# Shaping a Nanobody to a Greasy Groove Ringed by Acids

The target is nicotinate-nucleotide adenylyltransferase, an enzyme of NAD biosynthesis; the chain shown may be one domain of it. The site poses a mixed chemical problem. I14, I17, A18, P139 and I142 offer a nonpolar surface, while D25, E67, E140 and E141 put negative charge around it. A binder must fill the first and answer the second. All structures and outcomes here are computed, and no experiment has confirmed them.

Target sequence: MRAVYPGSFNPPTIGHIAIVNSAIDHFGISELHLAISTVALGKEKLTVPSVADRVEILRRSLNQIPEASVLETRKQLIADIAEGYDLVILGADKWAQLHDLAFYKDQEHMTQCLRRLPKLAVAPRDGIAVPQEILLTVPEEINSISSSQVRRGKFEWMTKEAYEIGKDRGFWGIS

The binder is a nanobody, numbered sequentially along the chain shown. It is the first template, the design against which variants are compared.

Starting binder sequence: DVQLQASGGGSVQAGGSLRLSCVASQNIFSFLSLGWYRQVPGSQRERVALIYLSRITYAGSVEGRFTISRDNAKNSIYLQMNNLKPEDSAVYYCRATYFYSYWGQGTQVTVSS

In silico complex, binder last:
């Protein structure tokens, strides 16, 4: 089984690692690509850390997970990123994005994209309703973990590798 | 940091049995999954047996011959291997997973015809 997990991973968190490990064990995944888009929907410019920096740091955070590797992609839409995979893994923000018409040309485009998706697995997040049949079982502690809260000072949620490299290189405001 | 130490490998004749052990440096009760993997030179590691959320699964090639078990009091994971075949020869690794994944150092199993 080949799976893809699209995300920014900015920074990688222990939540991301737990989702990766849980999905591998649950589905028997042999090849899992964590996909970082070089062109983000919403047109935000990245300066620091760069995509190249985030790719390196994510690879190091995955060093004990031989099933997982990092993929750079120019594709923006989840349905395009997931093309050719048997499974797509989504966090709560990507789950919300998947159903947000603002990310599509029109309703017909959204309907076509949703129809193209392979099997879904959605990681839980506190306060987000997800159908039970696609809900991924993960350690409960990660339901509140997010990269945005890490960027606001919750550095204990970073992977060890992201914290060490980020501190050394001045990423994410680590003192 | 969790350390896993695998042991119990060795040489046996086809049809024989071995029991692999893996001792963790801390409590194994809290792990999401506990498993055994094997690797032949030039190949990827393959999953042999897994305990995941109280469910047990086996690779088709070992089902009915191998049994994974755990002893929380001893912080240990076991693989009982019966009716061994030459194609079971490999380095066997234990793995424990919660947030992170941890690997044992491996133990060699050699089955002669």
């Amino acid at each position: 089984m080949r799976a893809v997990y699209p995300g920014s991973f900015n920074p990688p968190t222990i939540g991301h690692i737990a989702i990766v490990n849980s999905a591998i064990d649950h589905f028997g995944i042999s090849e899992l690509h964590l996909a970082i888009s070089t062109v983000a929907l919403g047109k935000e410019k990245l300066t620091v850390p760069s995509v190249a920096d985030r790719v390196e740091i994510l690879r190091r955070s995955l060093n004990q997970i031989p099933e997982a590797s990092v993929l750079e992609t120019r594709k923006q839409l989840i349905a395009d990123i997931a093309e050719g995979y048997d499974l797509v893994i989504l966090g709560a923000d990507k789950w919300a994005q998947l159903h947000d018409l603002a990310f599509y040309k029109d309703q017909e485009h959204m309907t076509q994209c949703l129809r193209r998706l392979p099997k879904l697995a959605v990681a839980p997040r506190d306060g987000i309703a997800v159908p039970q049949e696609i809900l991924l079982t993960v350690p409960e502690e990660i339901n509140s973990i997010s990269s945005s809260q890490v960027r606001r000072g919750k550095f204990e949620w970073m992977t060890k590798e992201a914290y060490e490299i980020g501190k050394d290189r001045g990423f994410w405001g680590i003192s | 940091d969790v350390q896993l130490q695998a042991s119990g490998g060795g040489s046996v004749q086809a049809g024989g049995s071995l029991r692999l052990s893996c001792v963790a440096s801390q409590n194994i009760f809290s792990f999401l999954s506990l498993g055994w993997y094997r690797q032949v030179p030039g190949s990827q590691r393959e999953r042999v047996a897994l305990i995941y959320l109280s469910r047990i699964t086996y690779a088709g090639s070992v089902e009915g011959r191998f049994t994974i078990s755990r002893d929380n009091a001893k912080n240990s994971i076991y693989l009982q291997m019966n009716n061994l075949k030459p194609e079971d020869s490999a380095v066997y690794y234990c793995r424990a997973t919660y947030f992170y994944s941890y690997w044992g150092q491996g133990t060699q199993v050699t089955v002669s015809s």

In its modelled pose, binder F99 in CDR3 covers I14, P139, E141 and I142. Binder R47 and R95 form salt bridges with D25 and E67 respectively, and L50 in CDR2 rests on D25.

## CDR1 and CDR2 beside D25 and H26

Consider Y52->H in CDR2. This variant ranks worse than the template. Both Y52 and H52 pack on target D25 and H26, so the list of contacts doesn't explain the drop. One possible reason is that histidine's smaller ring covers less surface.

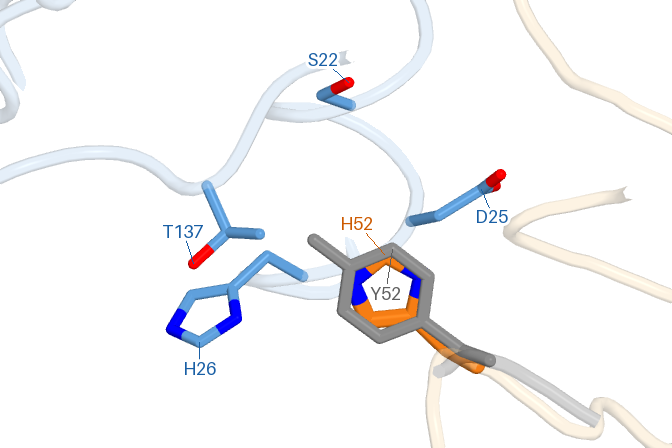
Y52->H beside target D25 and H26, with the old side chain in gray, the new one in orange and the target's residues in blue. Dashes in these pictures mark polar contacts in a single prediction; the text goes by what most predictions agree on, which may be fewer bonds.

The next variant combines L32->Y/Y52->S/L53->N/R95->M, again on the starting template. It ranks far worse. In the template, L32 packs on S22, Y52 on D25 and H26, and L53 on T137, while R95 pairs with E67. The model finds no reliable placement for the variant, so its new contacts can't be read. Losing the positive charge of R95 may contribute, but the four mutations aren't separated.

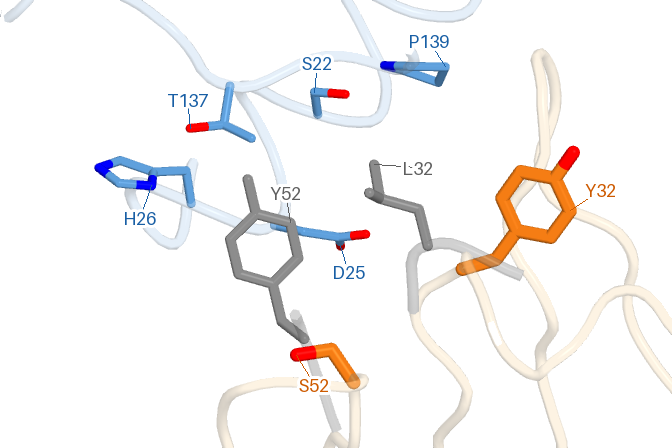
L32->Y and Y52->S near target S22, D25, H26, T137 and P139, laid onto the earlier design's pose.

L50->G tests a single CDR2 position. Predicted binding is greatly diminished against the unchanged template. L50 packs on target D25, and glycine has no side chain to replace that contact. With the variant's pose uncertain, this loss is a likely reason rather than an observed one.

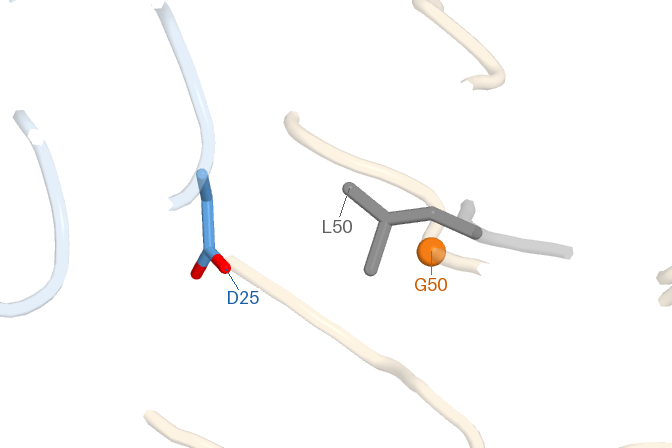
L50->G beside target D25.

The same position changes again in L50->E/T97->A. This pair also ranks far below the template. L50 packs on D25 and T97, in CDR3, packs on N21. Glutamate would bring negative charge toward an aspartate, which probably hurts. The model doesn't settle on a pose, and the share owed to T97->A is unknown.

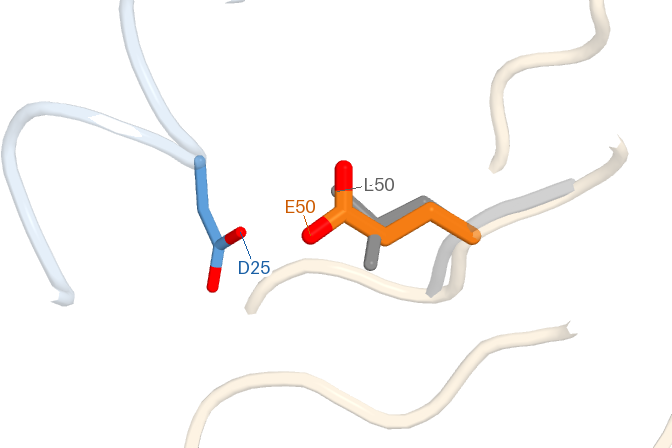
L50->E beside target D25, laid onto the earlier design's pose.

## CDR3 over the isoleucines, CDR1 over the loop

Now CDR1, CDR2 and CDR3 change together: L32->M/Y52->H/F99->I/S101->P. The variant outperforms the template in silico and becomes the new template. M32 leaves S22 and packs on T137, V138 and P139. I99 gives up E141 but adds I17 and A18, keeping its backbone H-bond to N21. R95 switches its salt bridge from E67 to D25, and R55 gains an H-bond to the backbone of H26. W103 loses its contacts with Q64 and P66, so the gain has a cost. An aliphatic side chain at 99 may suit this aliphatic surface, though no single mutation can claim the credit.

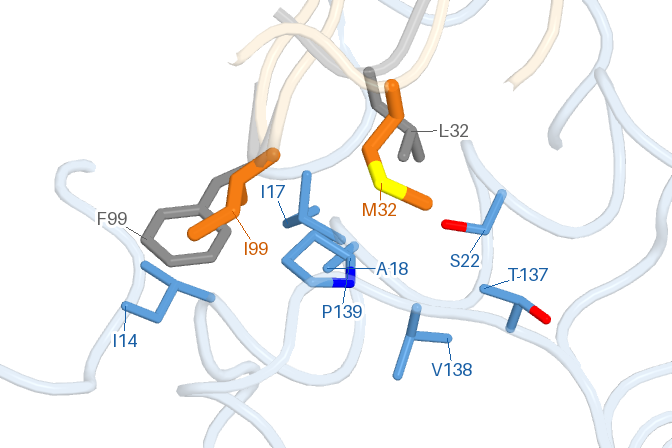
F99->I and L32->M among target I14, I17, A18, S22, T137, V138 and P139.

Against this new template comes S33->N/L50->P. The modelled interaction gets far weaker. S33 H-bonds to D25 and L50 packs on the same residue, so both mutations disturb one small area. Proline's rigid ring may be a poor replacement for leucine's flexible chain, but the pose is too uncertain to show what fails.

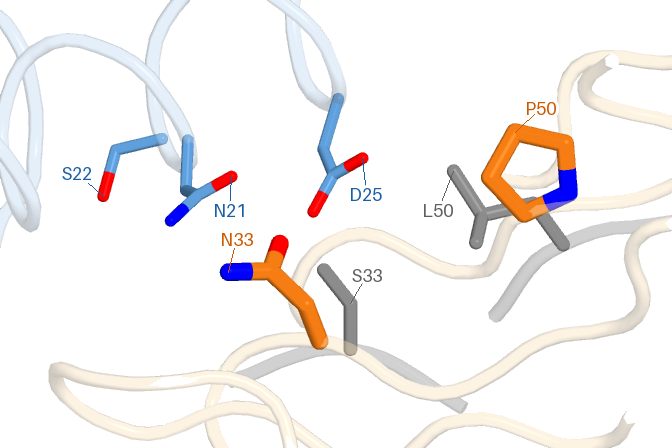
S33->N and L50->P near target N21, S22 and D25.

S33->E/Y98->M changes both flanks of the interface. It is expected to hurt badly, and the template stands. S33 H-bonds to D25; Y98 packs on P139 and E141 and H-bonds to E141. Glutamate at 33 would face an acid, and methionine can't make Y98's side-chain H-bond. Either could matter, and no dependable pose tells them apart.

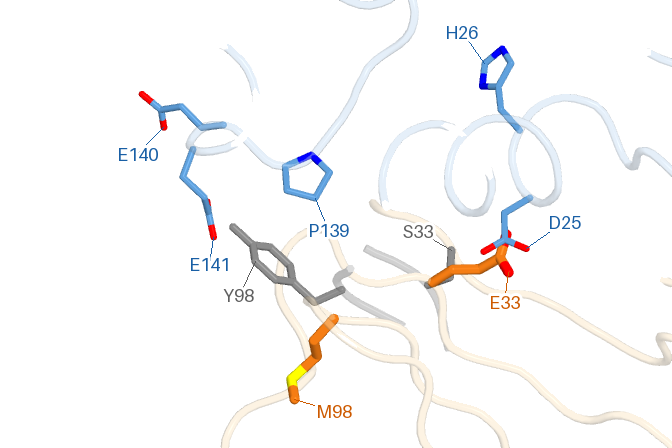
S33->E and Y98->M near target D25, H26, P139, E140 and E141, laid onto the earlier design's pose.

The following variant carries L50->F/L53->F/R95->P/I99->S. It ranks far worse than the template. The template has L50 on D25, L53 on T137, R95 paired with D25, and I99 buried against I14, I17, A18, P139 and I142. Small, polar serine is a likely poor fit for that nonpolar surface, and proline removes R95's charge. The variant's own contacts remain unresolved.

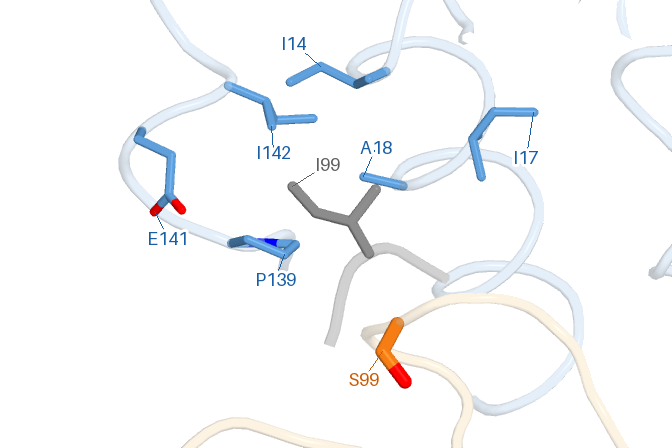
I99->S among target I14, I17, A18, P139, E141 and I142, laid onto the earlier design's pose.

Two CDR3 positions return to their starting residues in I99->F/P101->S. The result ranks far worse, so I99 and P101 stay. Here the pose is clear: F99 recovers E141 but loses I17 and A18, R95 returns from D25 to E67, and W103 regains Q64 and P66. More contacts at W103 don't rescue the variant. The inference is that I99 and P101, as a pair, matter to the template's advantage; their separate shares are unknown.

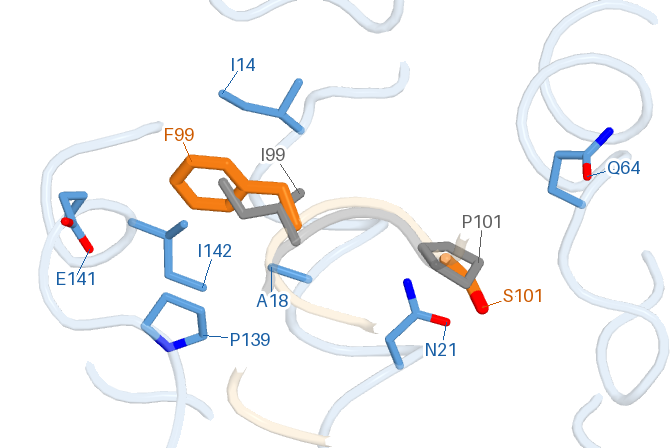
I99->F and P101->S near target I14, A18, N21, Q64, P139, E141 and I142.

## The CDR2 rim and the acid at E141

I28->V/R55->T reaches the edge of the interface. This variant ranks better and becomes the template. Position 28 has no steady target contact before or after. T55 loses R55's H-bond to the backbone of H26, and I99 loses its contact with I17, while framework R47 gains a salt bridge with E67. That new charge pairing may help, but the contacts don't fully account for the improvement or divide it between the mutations.

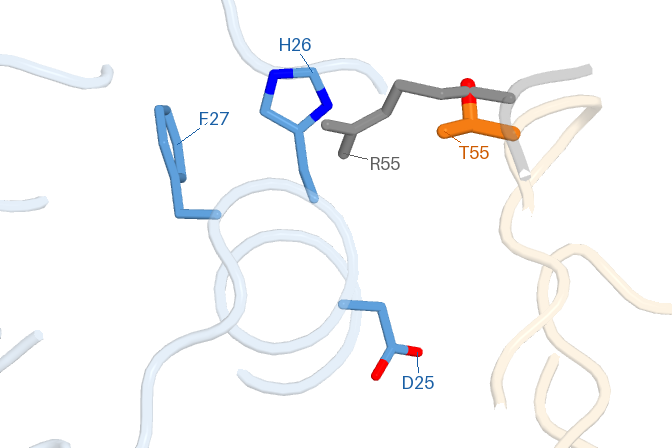
R55->T near target D25, H26 and F27.

Y98->H/I99->W alters neighbouring CDR3 side chains. It ranks about level with the template, which is kept. H98 retains P139 and the H-bond to E141 but no longer packs on E141. W99 regains I17 while giving up P139 and I142, and Y100 loses I14. These exchanges plausibly balance: tryptophan is large and nonpolar, but it covers a different part of the surface.

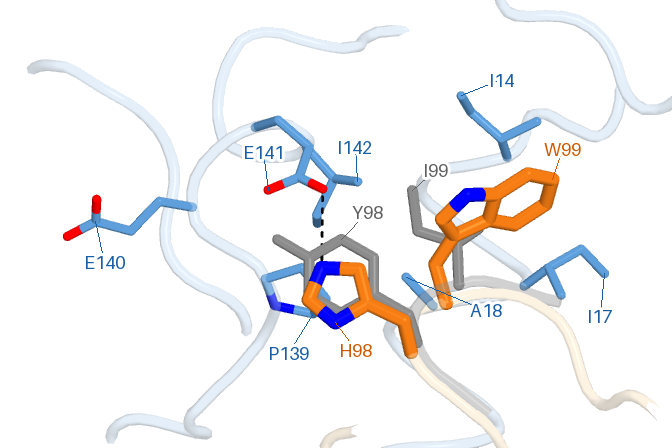
Y98->H and I99->W among target I14, I17, A18, P139, E140, E141 and I142.

Mutations spread across all three CDRs in S33->N/H52->R/Y100->T/P101->L. The variant underperforms the template in silico. N33 keeps the H-bond to D25 and also packs on it, R52 still packs on D25 and H26, and L101 still covers Q64 and I65. T100, however, barely reaches I17 and no longer packs on I14, and M32 loses T137, V138 and P139. Those nonpolar losses may outweigh the new polar contacts of R47 and R95. Threonine's small size is one plausible factor among four mutations.

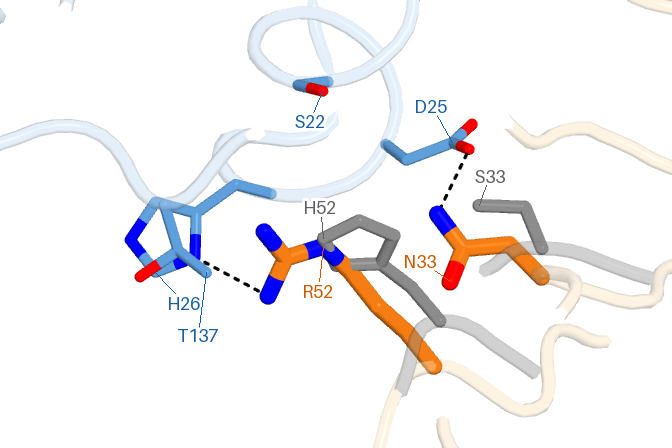
S33->N and H52->R near target S22, D25, H26 and T137.

The next combination is L50->V/L53->K/Y98->P/Y100->G. Its predicted binding falls far below the template's. L50 packs on D25, L53 on T137, Y98 on P139 and E141, and Y100 on I14 and I17. Glycine at 100 leaves no side chain to cover the isoleucines, a probable contributor. Without a trustworthy pose, blame can't be divided among the four.

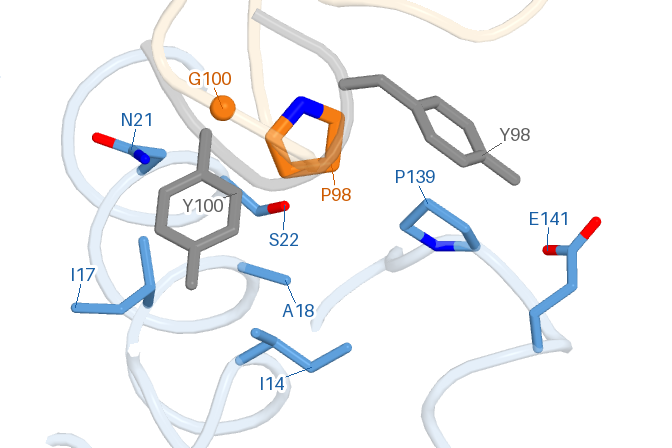
Y98->P and Y100->G near target I14, I17, A18, N21, S22, P139 and E141.

Y98->R isolates one CDR3 position. It is predicted to boost binding, and R98 enters the template. The side chain keeps its packing on P139 and replaces the tyrosine's H-bond to E141 with a salt bridge. R95 also gains an H-bond to N21. A positive charge facing E141 is the likely reason for the improvement.

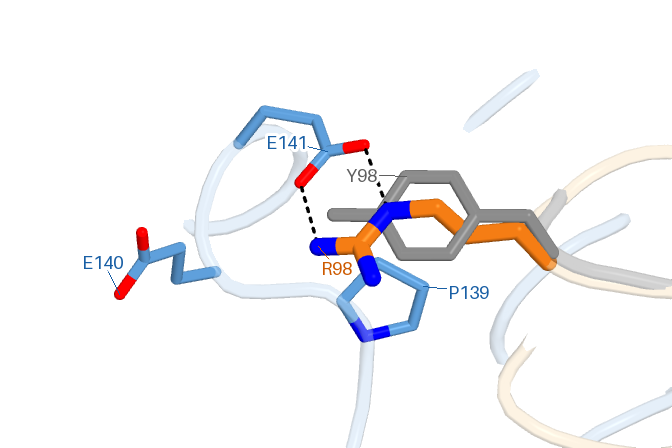
Y98->R beside target P139, E140 and E141.

## R95, N21 and the nonpolar rim

L50->V/R95->E pairs a CDR2 change with a reversal of charge in CDR3. The modelled interaction gets far weaker. L50 packs on D25; R95 forms a salt bridge with D25 and an H-bond to N21. Glutamate can't keep that salt bridge and would probably repel the aspartate. The pose is unreliable, and the effect of valine isn't isolated.

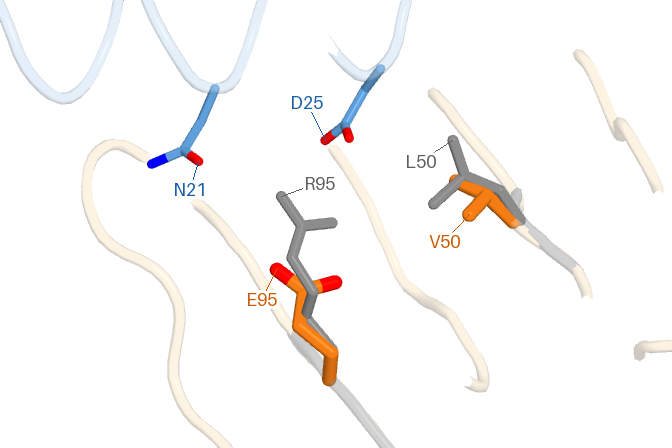
L50->V and R95->E near target N21 and D25, laid onto the earlier design's pose.

R95->N tests the arginine by itself. The variant ranks far worse than the template. N95 has no steady target contact, the pose shifts, and framework Y37 loses P66 and E67. Asparagine is shorter and uncharged, so it can't replace the salt bridge with D25. That loss may help unsettle the wider arrangement.

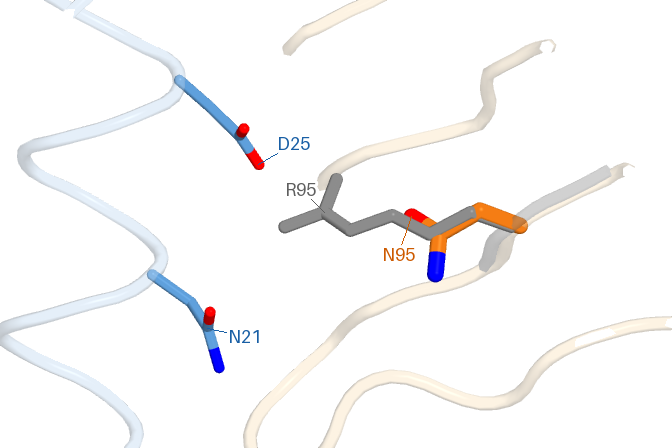
R95->N near target N21 and D25.

H52->Y/L53->Q/I99->F/Y100->L changes the CDR2 and CDR3 surfaces together. It ranks worse, leaving the template in place. Y52 gains an H-bond to the backbone of T137, but Q53 barely touches that residue. F99 loses I14; L100 loses I14 and the H-bond Y100 makes to the backbone of K160. P101 also loses I65. The reduced nonpolar coverage is a reasonable explanation, without assigning it to one mutation.

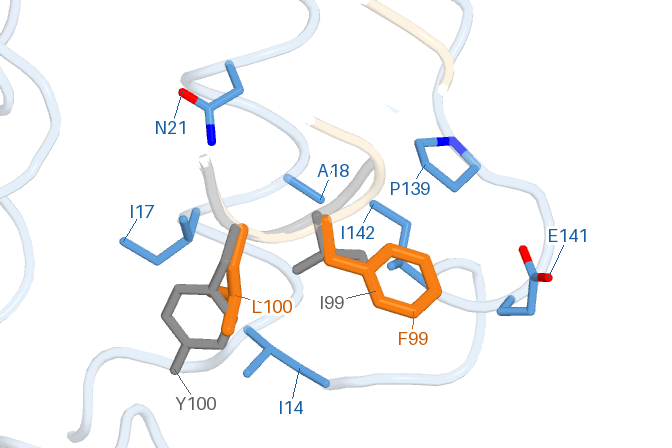
I99->F and Y100->L among target I14, I17, A18, N21, P139, E141 and I142.

The best design overall is therefore the template that gained Y98->R. It ranks far better than the starting binder in silico, with a confidently predicted interface.

Best binder sequence: DVQLQASGGGSVQAGGSLRLSCVASQNVFSFMSLGWYRQVPGSQRERVALIHLSTITYAGSVEGRFTISRDNAKNSIYLQMNNLKPEDSAVYYCRATRIYPYWGQGTQVTVSS

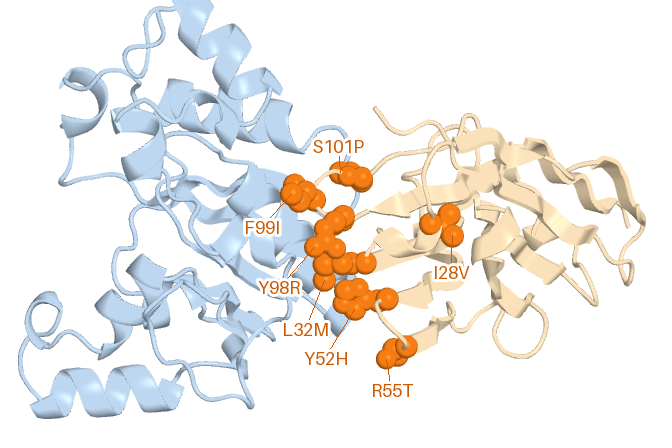
The whole complex, with the target in pale blue, the binder in pale orange and side chains that differ from the start as orange spheres.

## What this surface wants from a binder

The predictions favor an arginine at 95, where it pairs with D25 and H-bonds to N21. Asparagine alone is predicted to be very damaging, and every other replacement tried there fails in company. Arginine at 98 is also favored, facing E141 while packing on P139.

At 50, keep leucine against D25. Glycine alone ranks far worse, and glutamate, proline, phenylalanine and valine all fail within combinations. At 99, a nonpolar side chain suits I14, A18, P139 and I142. Isoleucine appears in the best design; tryptophan is tolerated alongside H98, while phenylalanine and serine appear only in losing combinations.

Y100 covers I14 and I17 and reaches the backbone of K160. Its replacements all accompany losses, so keeping this large aromatic residue is prudent. M32 over T137, V138 and P139, and P101 over Q64 and I65, belong to the favored arrangement, though their separate effects are unknown. L53 on T137 and S33 at D25 are also worth keeping, with similar doubt.

Position 52 depends on context: histidine hurts alone in the starting binder, yet sits in the best design. Above all, avoid placing acids near D25 or stripping nonpolar cover from the isoleucines.